# Reading substitutions in a minibinder against a DUF2591 protein

The target is a DUF2591 domain-containing protein from Burkholderiales, possibly a single domain of it.

Target sequence: MNVADLEGPLLDYWVARAAQLPKPRVDDGFCWIEEPACDGDPAGALEAAFAPSTDWTHGGPFIERALICIGYSDAHAWGAGPTGEAPQFRAYGATPLVAAMRFYVANRFGSEVPDEDQPAAD

Starting binder sequence: SEEEEKERLRRIIDRIFDKVEEAYDILEEFAPLDPNYEENAAYREEFFALADRFFEMYENVYNLSVEELEEMLRIYKRLQQLGLMMN

Modelled complex:
């Protein structure tokens, strides 16, 4: 599957894979990750909804840490790419977060990712 | 054992309680500033109803069955979904 075609929970899933977050899976229209237990209690781990492509509080830290350059392109789409003296957009999206998260995934895995589904819950 | 499982669930629920309280307070205070306030009305109503149910169950948390404690976790999962739907 082309990274340029990723959207919604599937894009969020590959962001979680790229960031090596624990046990990402897509269910019920969201990407879920295992939330670390507080106070070091692994038996207390919960699932947390993870939506960096649509929720700025989730996606903003990735943009900041990865130093992602974002801007509106001549193609009437948001572009994202590496920092530099001039913008070199390597990924695009309808929103800044989608563009940035597609760049984040492509920077880790290249232009394509496996069509493989996440493991079934069980 | 069942008592060990209840203790485990109650520790998780204690951590969740603070998150639900914080999310409730934030939504209650800032929802009128939401540009999509009218569009989110149904989500907001469900959020408050589920949070109120969570708080009511928490008042009696030491008397709940394993199944009821697990229901509290399912309520939390739904609250997270609702929060994301409202942005």
């Amino acid at each position: 599957m082309n990274v340029a075609d990723l959207e919604g929970p599937l894009l969020d899933y590959w962001v979680a894979r790229a960031a090596q977050l624990p046990k990402p899976r897509v269910d019920d229209g969201f990407c879920w990750i295992e939330e670390p237990a507080c106070d070091g209690d692994p038996a207390g781990a919960l699932e947390a909804a993870f939506a960096p492509s649509t929720d700025w509080t989730h996606g903003g830290p990735f943009i900041e840490r990865a130093l992602i350059c974002i801007g509106y392109s001549d193609a009437h789409a948001w572009g994202a790419g590496p920092t530099g003296e001039a913008p070199q957009f390597r990924a695009y999206g309808a929103t800044p977060l989608v563009a940035a998260m597609r760049f984040y995934v492509a920077n880790r895995f290249g232009s394509e990712v496996p069509d493989e589904d996440q493991p079934a819950a069980d | 054992s069942e008592e060990e499982e209840k203790e485990r669930l109650r520790r998780i629920i204690d951590r969740i309680f603070d998150k639900v309280e914080e999310a409730y307070d934030i939504l209650e205070e800032f929802a009128p500033l939401d540009p999509n306030y009218e569009e989110n009305a149904a989500y907001r109503e469900e959020f408050f109803a589920l949070a109120d149910r969570f708080f009511e169950m928490y008042e009696n948390v030491y008397n709940l069955s394993v199944e009821e404690l697990e229901e509290m976790l399912r309520i939390y999962k739904r609250l997270q979904q609702l929060g994301l739907m409202m942005n």

All structures and binding changes described here are computational predictions, not experimental observations.

## 1. R11→M and K19→H

Q: In binder helix 1, R11 grazes target D41, and K19 forms a salt bridge with target E35. Is predicted binding diminished in the R11→M, K19→H mutant?

A: No; it is predicted to be enhanced, and this mutant becomes the baseline for comparison. M11 and H19 only brush target D39 and E35, respectively. Some helix 3 contacts lapse, but binder Q80 gains hydrogen bonds to the backbone of target E47 and A49, which may outweigh the losses.

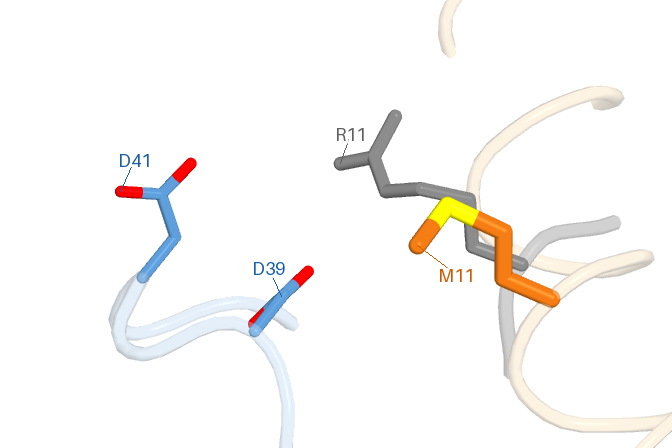
R11→M near target D39 and D41, with the old side chain gray, the new one orange and target residues blue. Dashes in these pictures mark polar contacts in a single prediction; only those that persist from model to model count as bonds in the text.

## 2. Y76→L, L84→Y and N87→A

Q: In helix 3, binder Y76 rests on target L46, and L84 on target F30, A51 and D55. The binder's terminal N87 hydrogen-bonds to that same D55. Which bin fits Y76→L, L84→Y and N87→A: stronger binder, weaker binder, or no change?

A: A much weaker binder, by prediction. No reliable complex emerges. Alanine cannot keep the side-chain hydrogen bond, and tyrosine may be too bulky at 84.

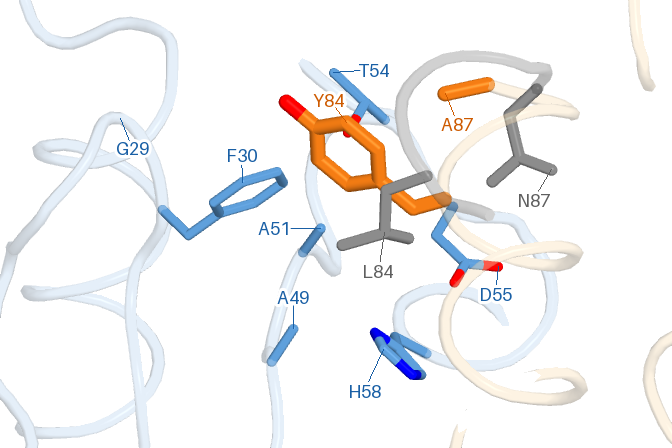
L84→Y and N87→A beside target F30, A51 and D55.

## 3. I12→L and H19→K

Q: In helix 1, binder I12 lies against target L46, while H19 skims target E35. Do I12→L and H19→K make the modelled association less stable?

A: No, the modelled association becomes more stable, and both substitutions join the baseline. L12 and K19 touch their partners much as before, while binder Y76 gains a hydrogen bond to target E35. Leucine's different branching may fit better, though neither substitution is tested alone.

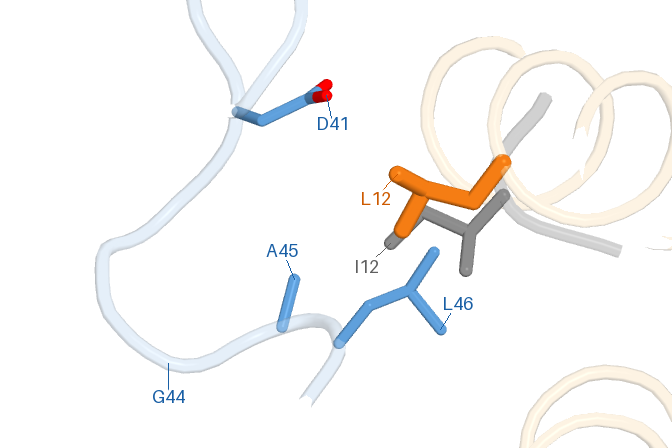
I12→L beside target G44, A45 and L46.

## 4. I16→A

Q: Binder I16, a turn further along helix 1, also leans on target L46. Is predicted binding diminished in the I16→A mutant?

A: No; predicted binding is enhanced, and A16 is carried forward. Alanine scarcely reaches target L46. Binder Y76 loses its hydrogen bond, but binder R15 gains one to the backbone of target E35, and binder K77 salt-bridges to target E47. A smaller side chain probably lets the helices settle more comfortably around the target's leucine.

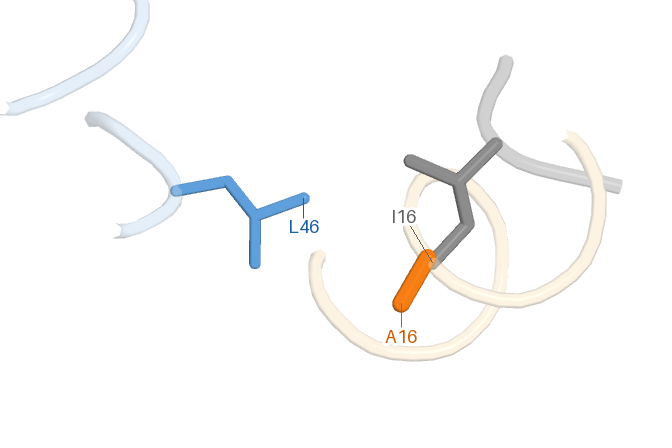
I16→A next to target L46.

## 5. Q81→Y

Q: In helix 3, binder Q81 hydrogen-bonds to target D28 and lies against target F30 and W32. Does Q81→Y sort as stronger binder, weaker binder, or no change?

A: A far weaker binder in the model. Tyrosine keeps only the contact with target F30. Its rigid ring apparently cannot imitate glutamine, which lies along the aromatic patch while presenting an amide to the aspartate.

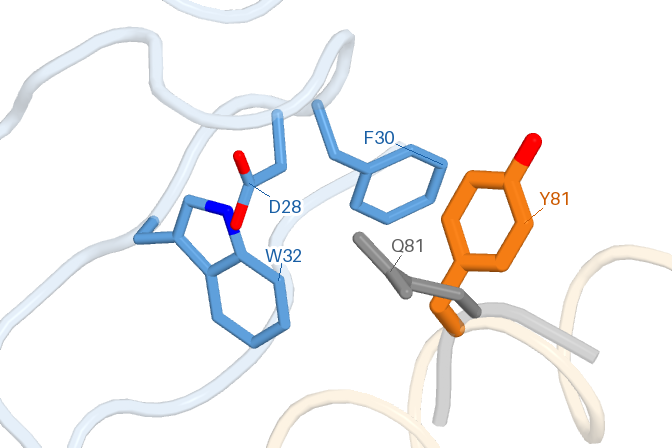
Q81→Y among target D28, F30 and W32.

## 6. L73→I, K77→R and L84→F

Q: In helix 3, binder L73 grazes target L46. Binder K77 touches target W32 and pairs with target E47, near the target's positive R25. Binder L84 covers target F30, A51 and D55. Do L73→I, K77→R and L84→F make the computed association less stable?

A: Yes, it is computed to be much less stable. I73 remains marginal, R77 adds a salt bridge to target D27, and F84 extends to target A49 and H58. Yet binder R15 and N87 lose hydrogen bonds, so the added contacts may come at the expense of overall fit.

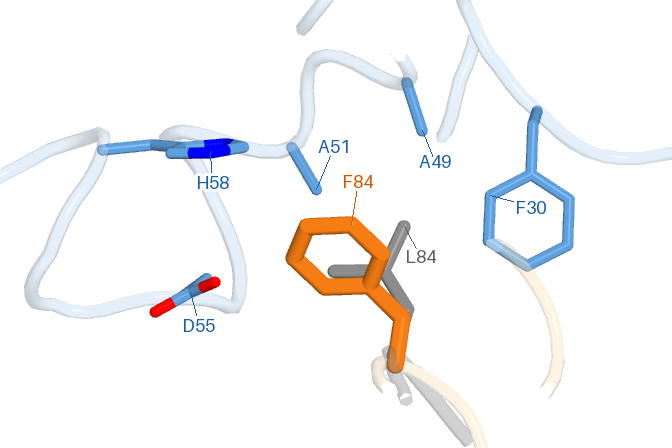
L84→F among target F30, A49, A51, D55 and H58.

## 7. Q81→V

Q: Binder Q81 links target D28 with the target's F30 and W32 rings. Is predicted binding diminished in the Q81→V mutant?

A: Yes, predicted binding is diminished. Valine still touches both rings but cannot hydrogen-bond to target D28. With no other contact changing, that bond looks like a real part of glutamine's contribution.

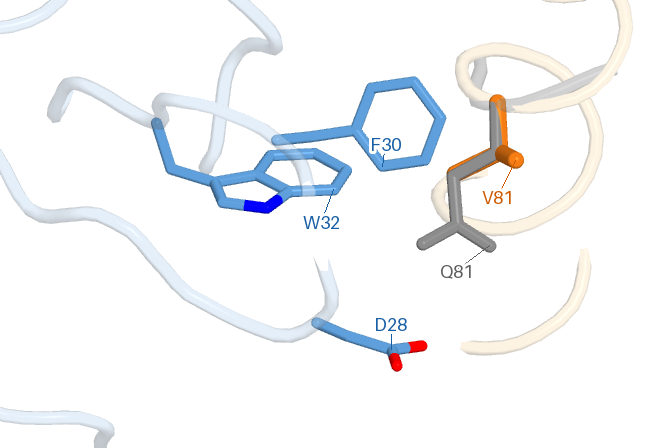
Q81→V facing target D28, F30 and W32.

## 8. L12→T, K77→Q and Q81→Y

Q: Binder L12 sits on target A45 and L46, K77 pairs with target E47, and Q81 bonds to target D28. Where do L12→T, K77→Q and Q81→Y belong: stronger binder, weaker binder, or no change?

A: A much weaker predicted binder, with no dependable placement on the target. Q81→Y is costly even alone, and removing the charge at 77 and nonpolar surface at 12 may compound the damage.

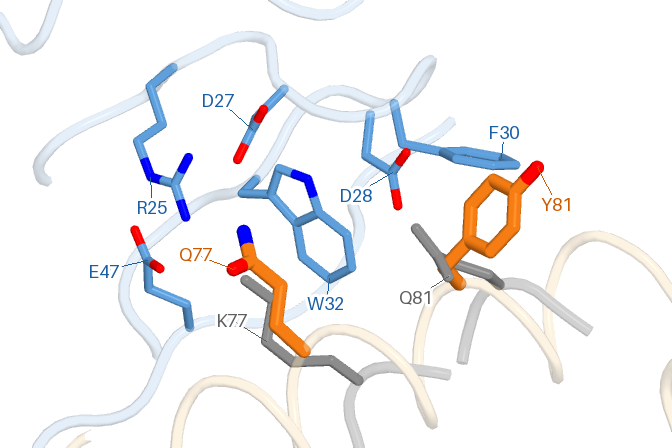
K77→Q and Q81→Y near target D28, F30, W32 and E47.

## 9. M11→L, R15→N and K19→N

Q: Along helix 1, binder M11 touches target A43, and K19 grazes target E35. Binder R15 salt-bridges to that glutamate, bonds to its backbone and rests on target A37 and L46. Do M11→L, R15→N and K19→N make the modelled association less stable?

A: Yes, far less stable in the model. L11 merely brushes target D41 and P42, N15 target L46, and N19 target E35. This stretch of helix seems to give up packing and charge pairing with little in return.

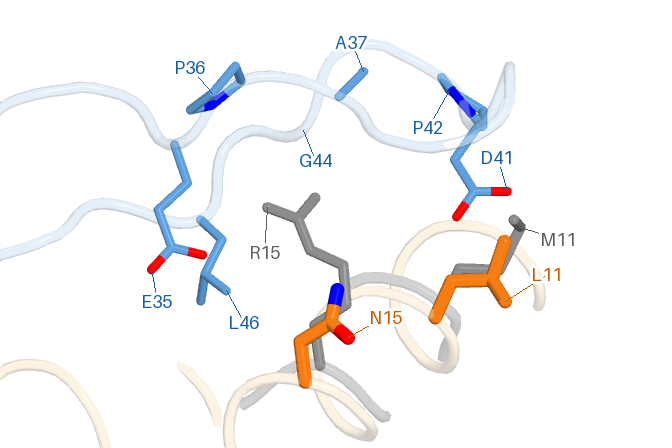
R15→N and M11→L near target E35, A37, D41 and L46.

## 10. L84→F

Q: Near the end of helix 3, binder L84 nestles against target F30, A51 and D55. Is predicted binding diminished by L84→F alone?

A: Yes, it is predicted to be diminished. The ring again reaches target A49 and H58, while binder N87 loses its bond to target D55 and binder Q80 its packing against target A49. Phenylalanine probably crowds its neighbours out of position.

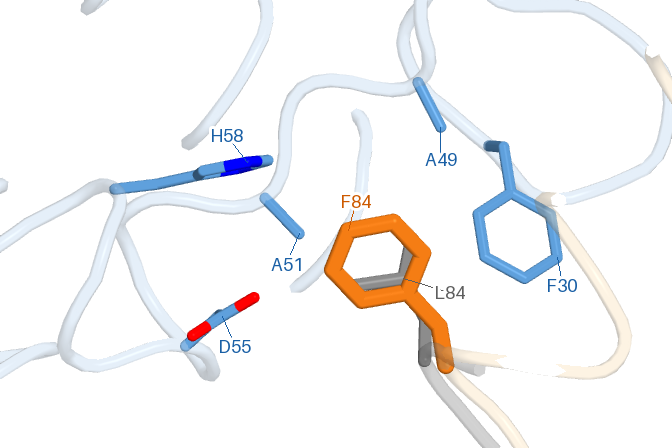
L84→F against target F30, A49, D55 and H58.

## 11. K77→I and Q81→M

Q: Binder K77 and Q81 both touch target W32, and their polar tips engage target E47 and D28, respectively. Which bin takes K77→I with Q81→M: stronger binder, weaker binder, or no change?

A: A far weaker binder, as computed, and its position on the target is uncertain. Nonpolar side chains can supply neither the salt bridge nor the hydrogen bond, suggesting that covering the tryptophan is not enough.

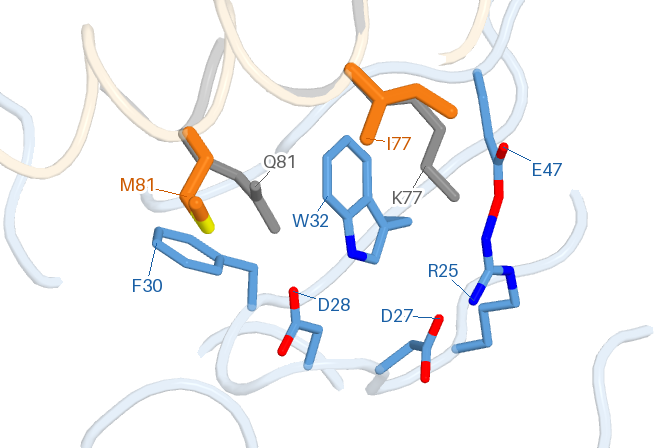
K77→I and Q81→M laid onto the baseline's pose, near target D28, W32 and E47.

## 12. A16→Q and Q81→H

Q: Binder A16 just reaches target L46, and Q81 contacts target D28, F30 and W32. Do A16→Q and Q81→H make the predicted association less stable?

A: Yes, the predicted association becomes much less stable. No trustworthy structure shows why. Glutamine restores bulk where trimming helps, and histidine may miss the hydrogen-bond geometry at 81, so either could be responsible.

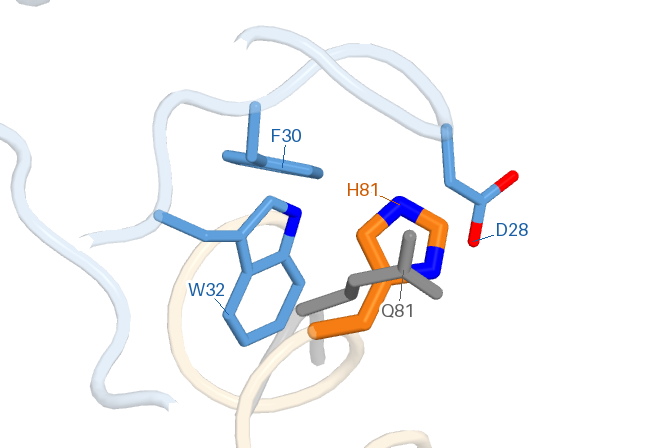
Q81→H beside target D28, F30 and W32.

## 13. L12→A and L84→R

Q: Binder L12 contacts target A45 and L46, while L84 contacts target F30, A51 and D55. Is computed binding diminished in the L12→A, L84→R mutant?

A: Yes, computed binding is greatly diminished. A12 keeps leucine's partners, and R84 gains a salt bridge to target D55 but leaves target A51. Binder R15 also loses its bonds to target E35. The new charge pair apparently cannot repay these losses and the reduced nonpolar surface.

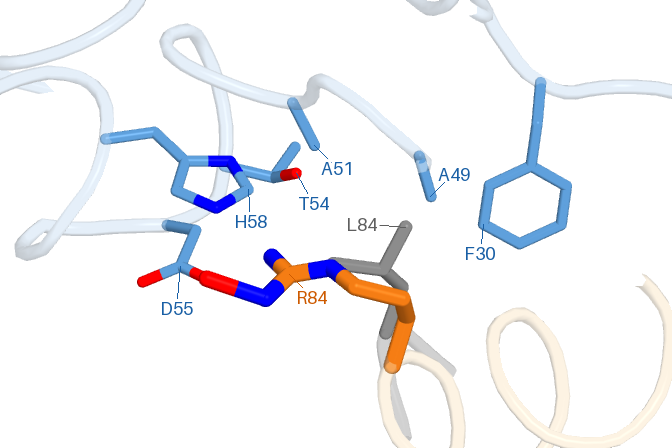
L84→R near target F30, A51 and D55.

## 14. R15→L and N87→H

Q: Binder R15 engages target E35, A37 and L46, and the binder's last residue, N87, hydrogen-bonds to target D55. Do R15→L and N87→H give a stronger binder, a weaker binder, or no change?

A: A weaker binder is expected. L15 only skims target L46, and H87 touches target D55 without a hydrogen bond. Lost polar contacts may explain the decline, but the two positions' shares cannot be separated.

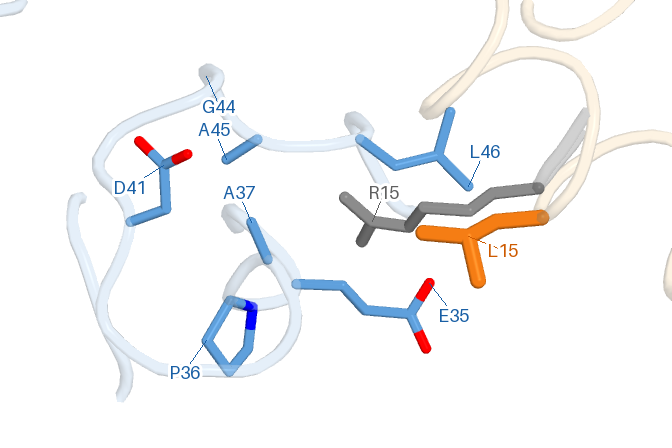
R15→L near target E35, A37 and L46.

## 15. R8→V, K77→L and L84→Y

Q: Early in helix 1, binder R8 rests on target A43. Binder K77 meets target W32 and E47, and L84 the patch around target F30. Do R8→V, K77→L and L84→Y make the modelled association less stable?

A: Yes, modelled stability falls sharply, and no convincing bound arrangement is found. Plausible causes are the missing charge at 77 and another bulky ring at 84. The effect of V8 is unknown.

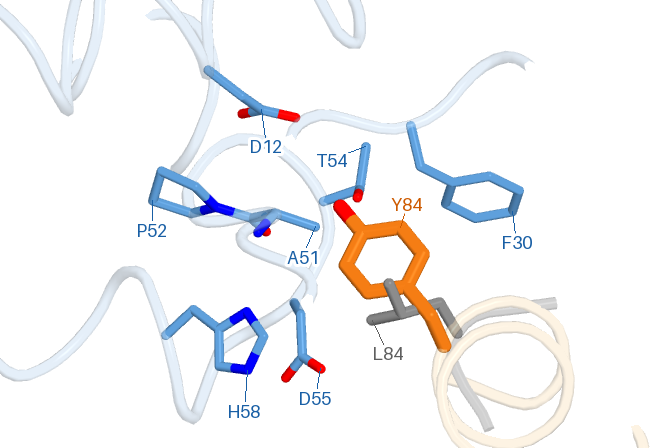
L84→Y superimposed on the baseline's pose, near target F30, A51, D55 and H58.

## 16. M11→K, K77→M and Q80→K

Q: Binder M11 lies on target A43, and K77 pairs with target E47. In helix 3, binder Q80 hydrogen-bonds to the backbone of target E47 and A49. Is predicted binding diminished by M11→K, K77→M and Q80→K?

A: Yes, it is predicted to be severely diminished, with a complex too uncertain to read. Glutamine can both donate and accept hydrogen bonds along a strand, whereas lysine only donates. That mismatch and the neutral residue at 77 may both contribute.

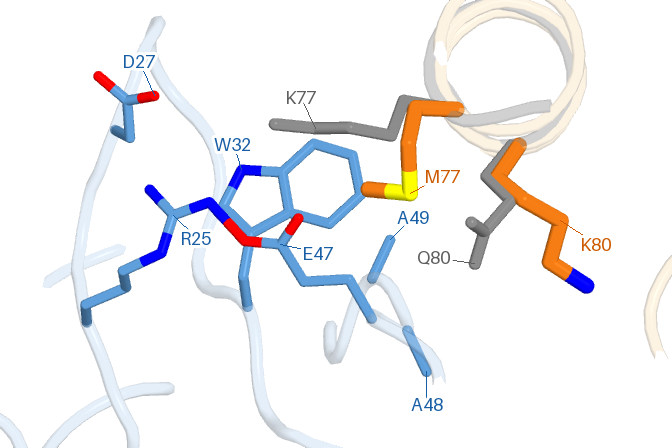
Q80→K and K77→M placed on the baseline's pose, near target W32, E47 and A49.

## 17. R15→A, Y76→H and K77→R

Q: Binder R15 engages target E35, A37 and L46, Y76 leans on target L46, and K77 meets target W32 and E47. Which bin fits R15→A, Y76→H and K77→R: stronger binder, weaker binder, or no change?

A: A stronger predicted binder, and all three substitutions enter the baseline. A15 keeps target A37, while binder H76 and now K19 rest on target L46. R77 retains lysine's contacts and adds a salt bridge to target D27. Its broad charged tip may suit this acidic pair, although it also appears in mutant 6 and cannot take sole credit. Arginine at 15 is evidently dispensable in this combination.

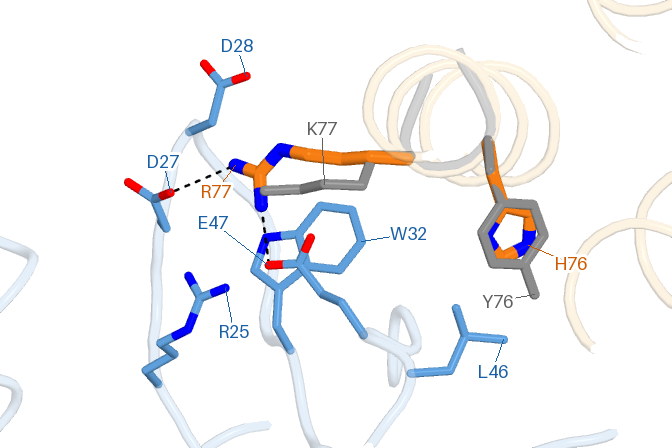
K77→R and Y76→H among target D27, W32, L46 and E47.

## 18. A16→S and Q80→F

Q: Binder A16 now sits against target L46, and Q80 bonds to the backbone of target E47 and A49. Do A16→S and Q80→F make the computed association less stable?

A: Yes, the computed association is far less stable, with no well-defined complex. Phenylalanine's side chain cannot bond to the strand, which is the likelier cause, though serine also puts a hydroxyl beside a nonpolar surface.

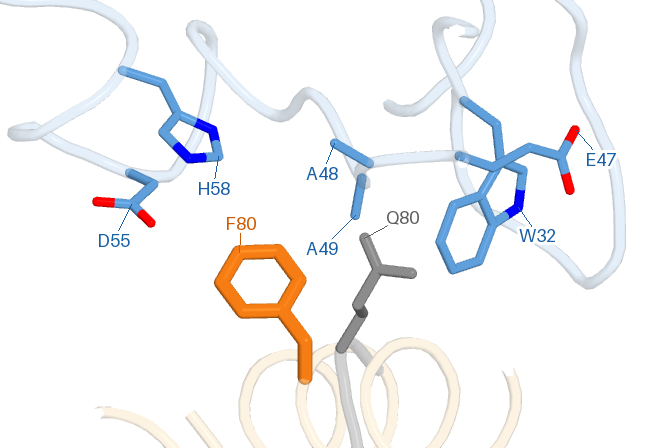
Q80→F near target W32, E47, A48 and A49.

## 19. L84→I

Q: Binder L84 still touches target F30, A51 and D55. Is predicted binding diminished in the L84→I mutant?

A: No, predicted binding is about the same, and the baseline keeps leucine. Isoleucine holds target F30 and A51 while trading target D55 for A49. Similar size and nonpolar character probably make the exchange tolerable.

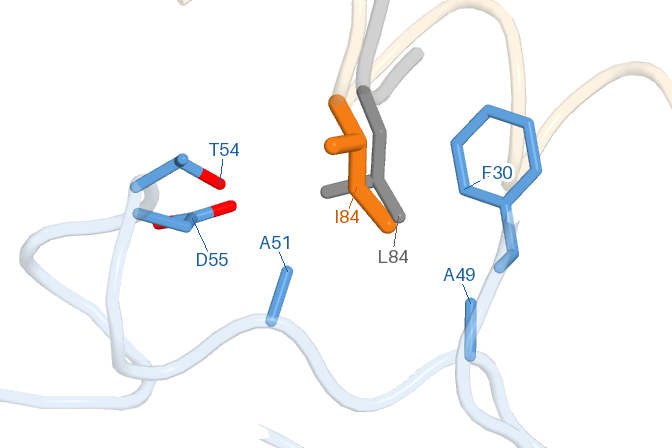
L84→I among target F30, A49, A51 and D55.

## What this target wants from a binder

The best design is mutant 17: SEEEEKERLRMLIDAAFDKVEEAYDILEEFAPLDPNYEENAAYREEFFALADRFFEMYENVYNLSVEELEEMLRIHRRLQQLGLMMN

It carries R11→M, I12→L, R15→A, I16→A, Y76→H and K77→R. Its interface is confidently modelled, and it is predicted to bind far better than the starting design.

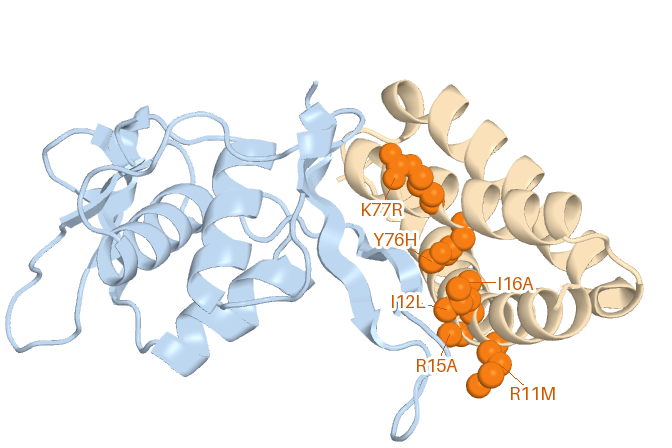
The final complex, with the target pale blue, the binder pale orange and side chains that differ from the start as orange spheres.

On binder helix 3, the predictions favor well-placed polar groups around the target's F30 and W32. They prefer glutamine at 80 for the backbone of target E47 and A49, and glutamine at 81 for target D28. Position 77 appears to need a positive side chain for target D27 and E47, despite the target's nearby R25, though it is never changed alone. Leucine or isoleucine suits 84, with binder M85 against target F30 and binder N87 bonding to target D55.

On helix 1, the predictions favor a snug nonpolar fit around target L46, with alanine at 16 and, less certainly, leucine at 12. Binder M11 covers target A43, and binder K19 pairs with target E35.

The predictions argue against aromatic rings at 81 or 84, loss of the amide at 80 or 81, neutral residues at 77 and extra bulk at 16. They also warn against enlarging a side chain for new contacts at the cost of a neighbour's hydrogen bond.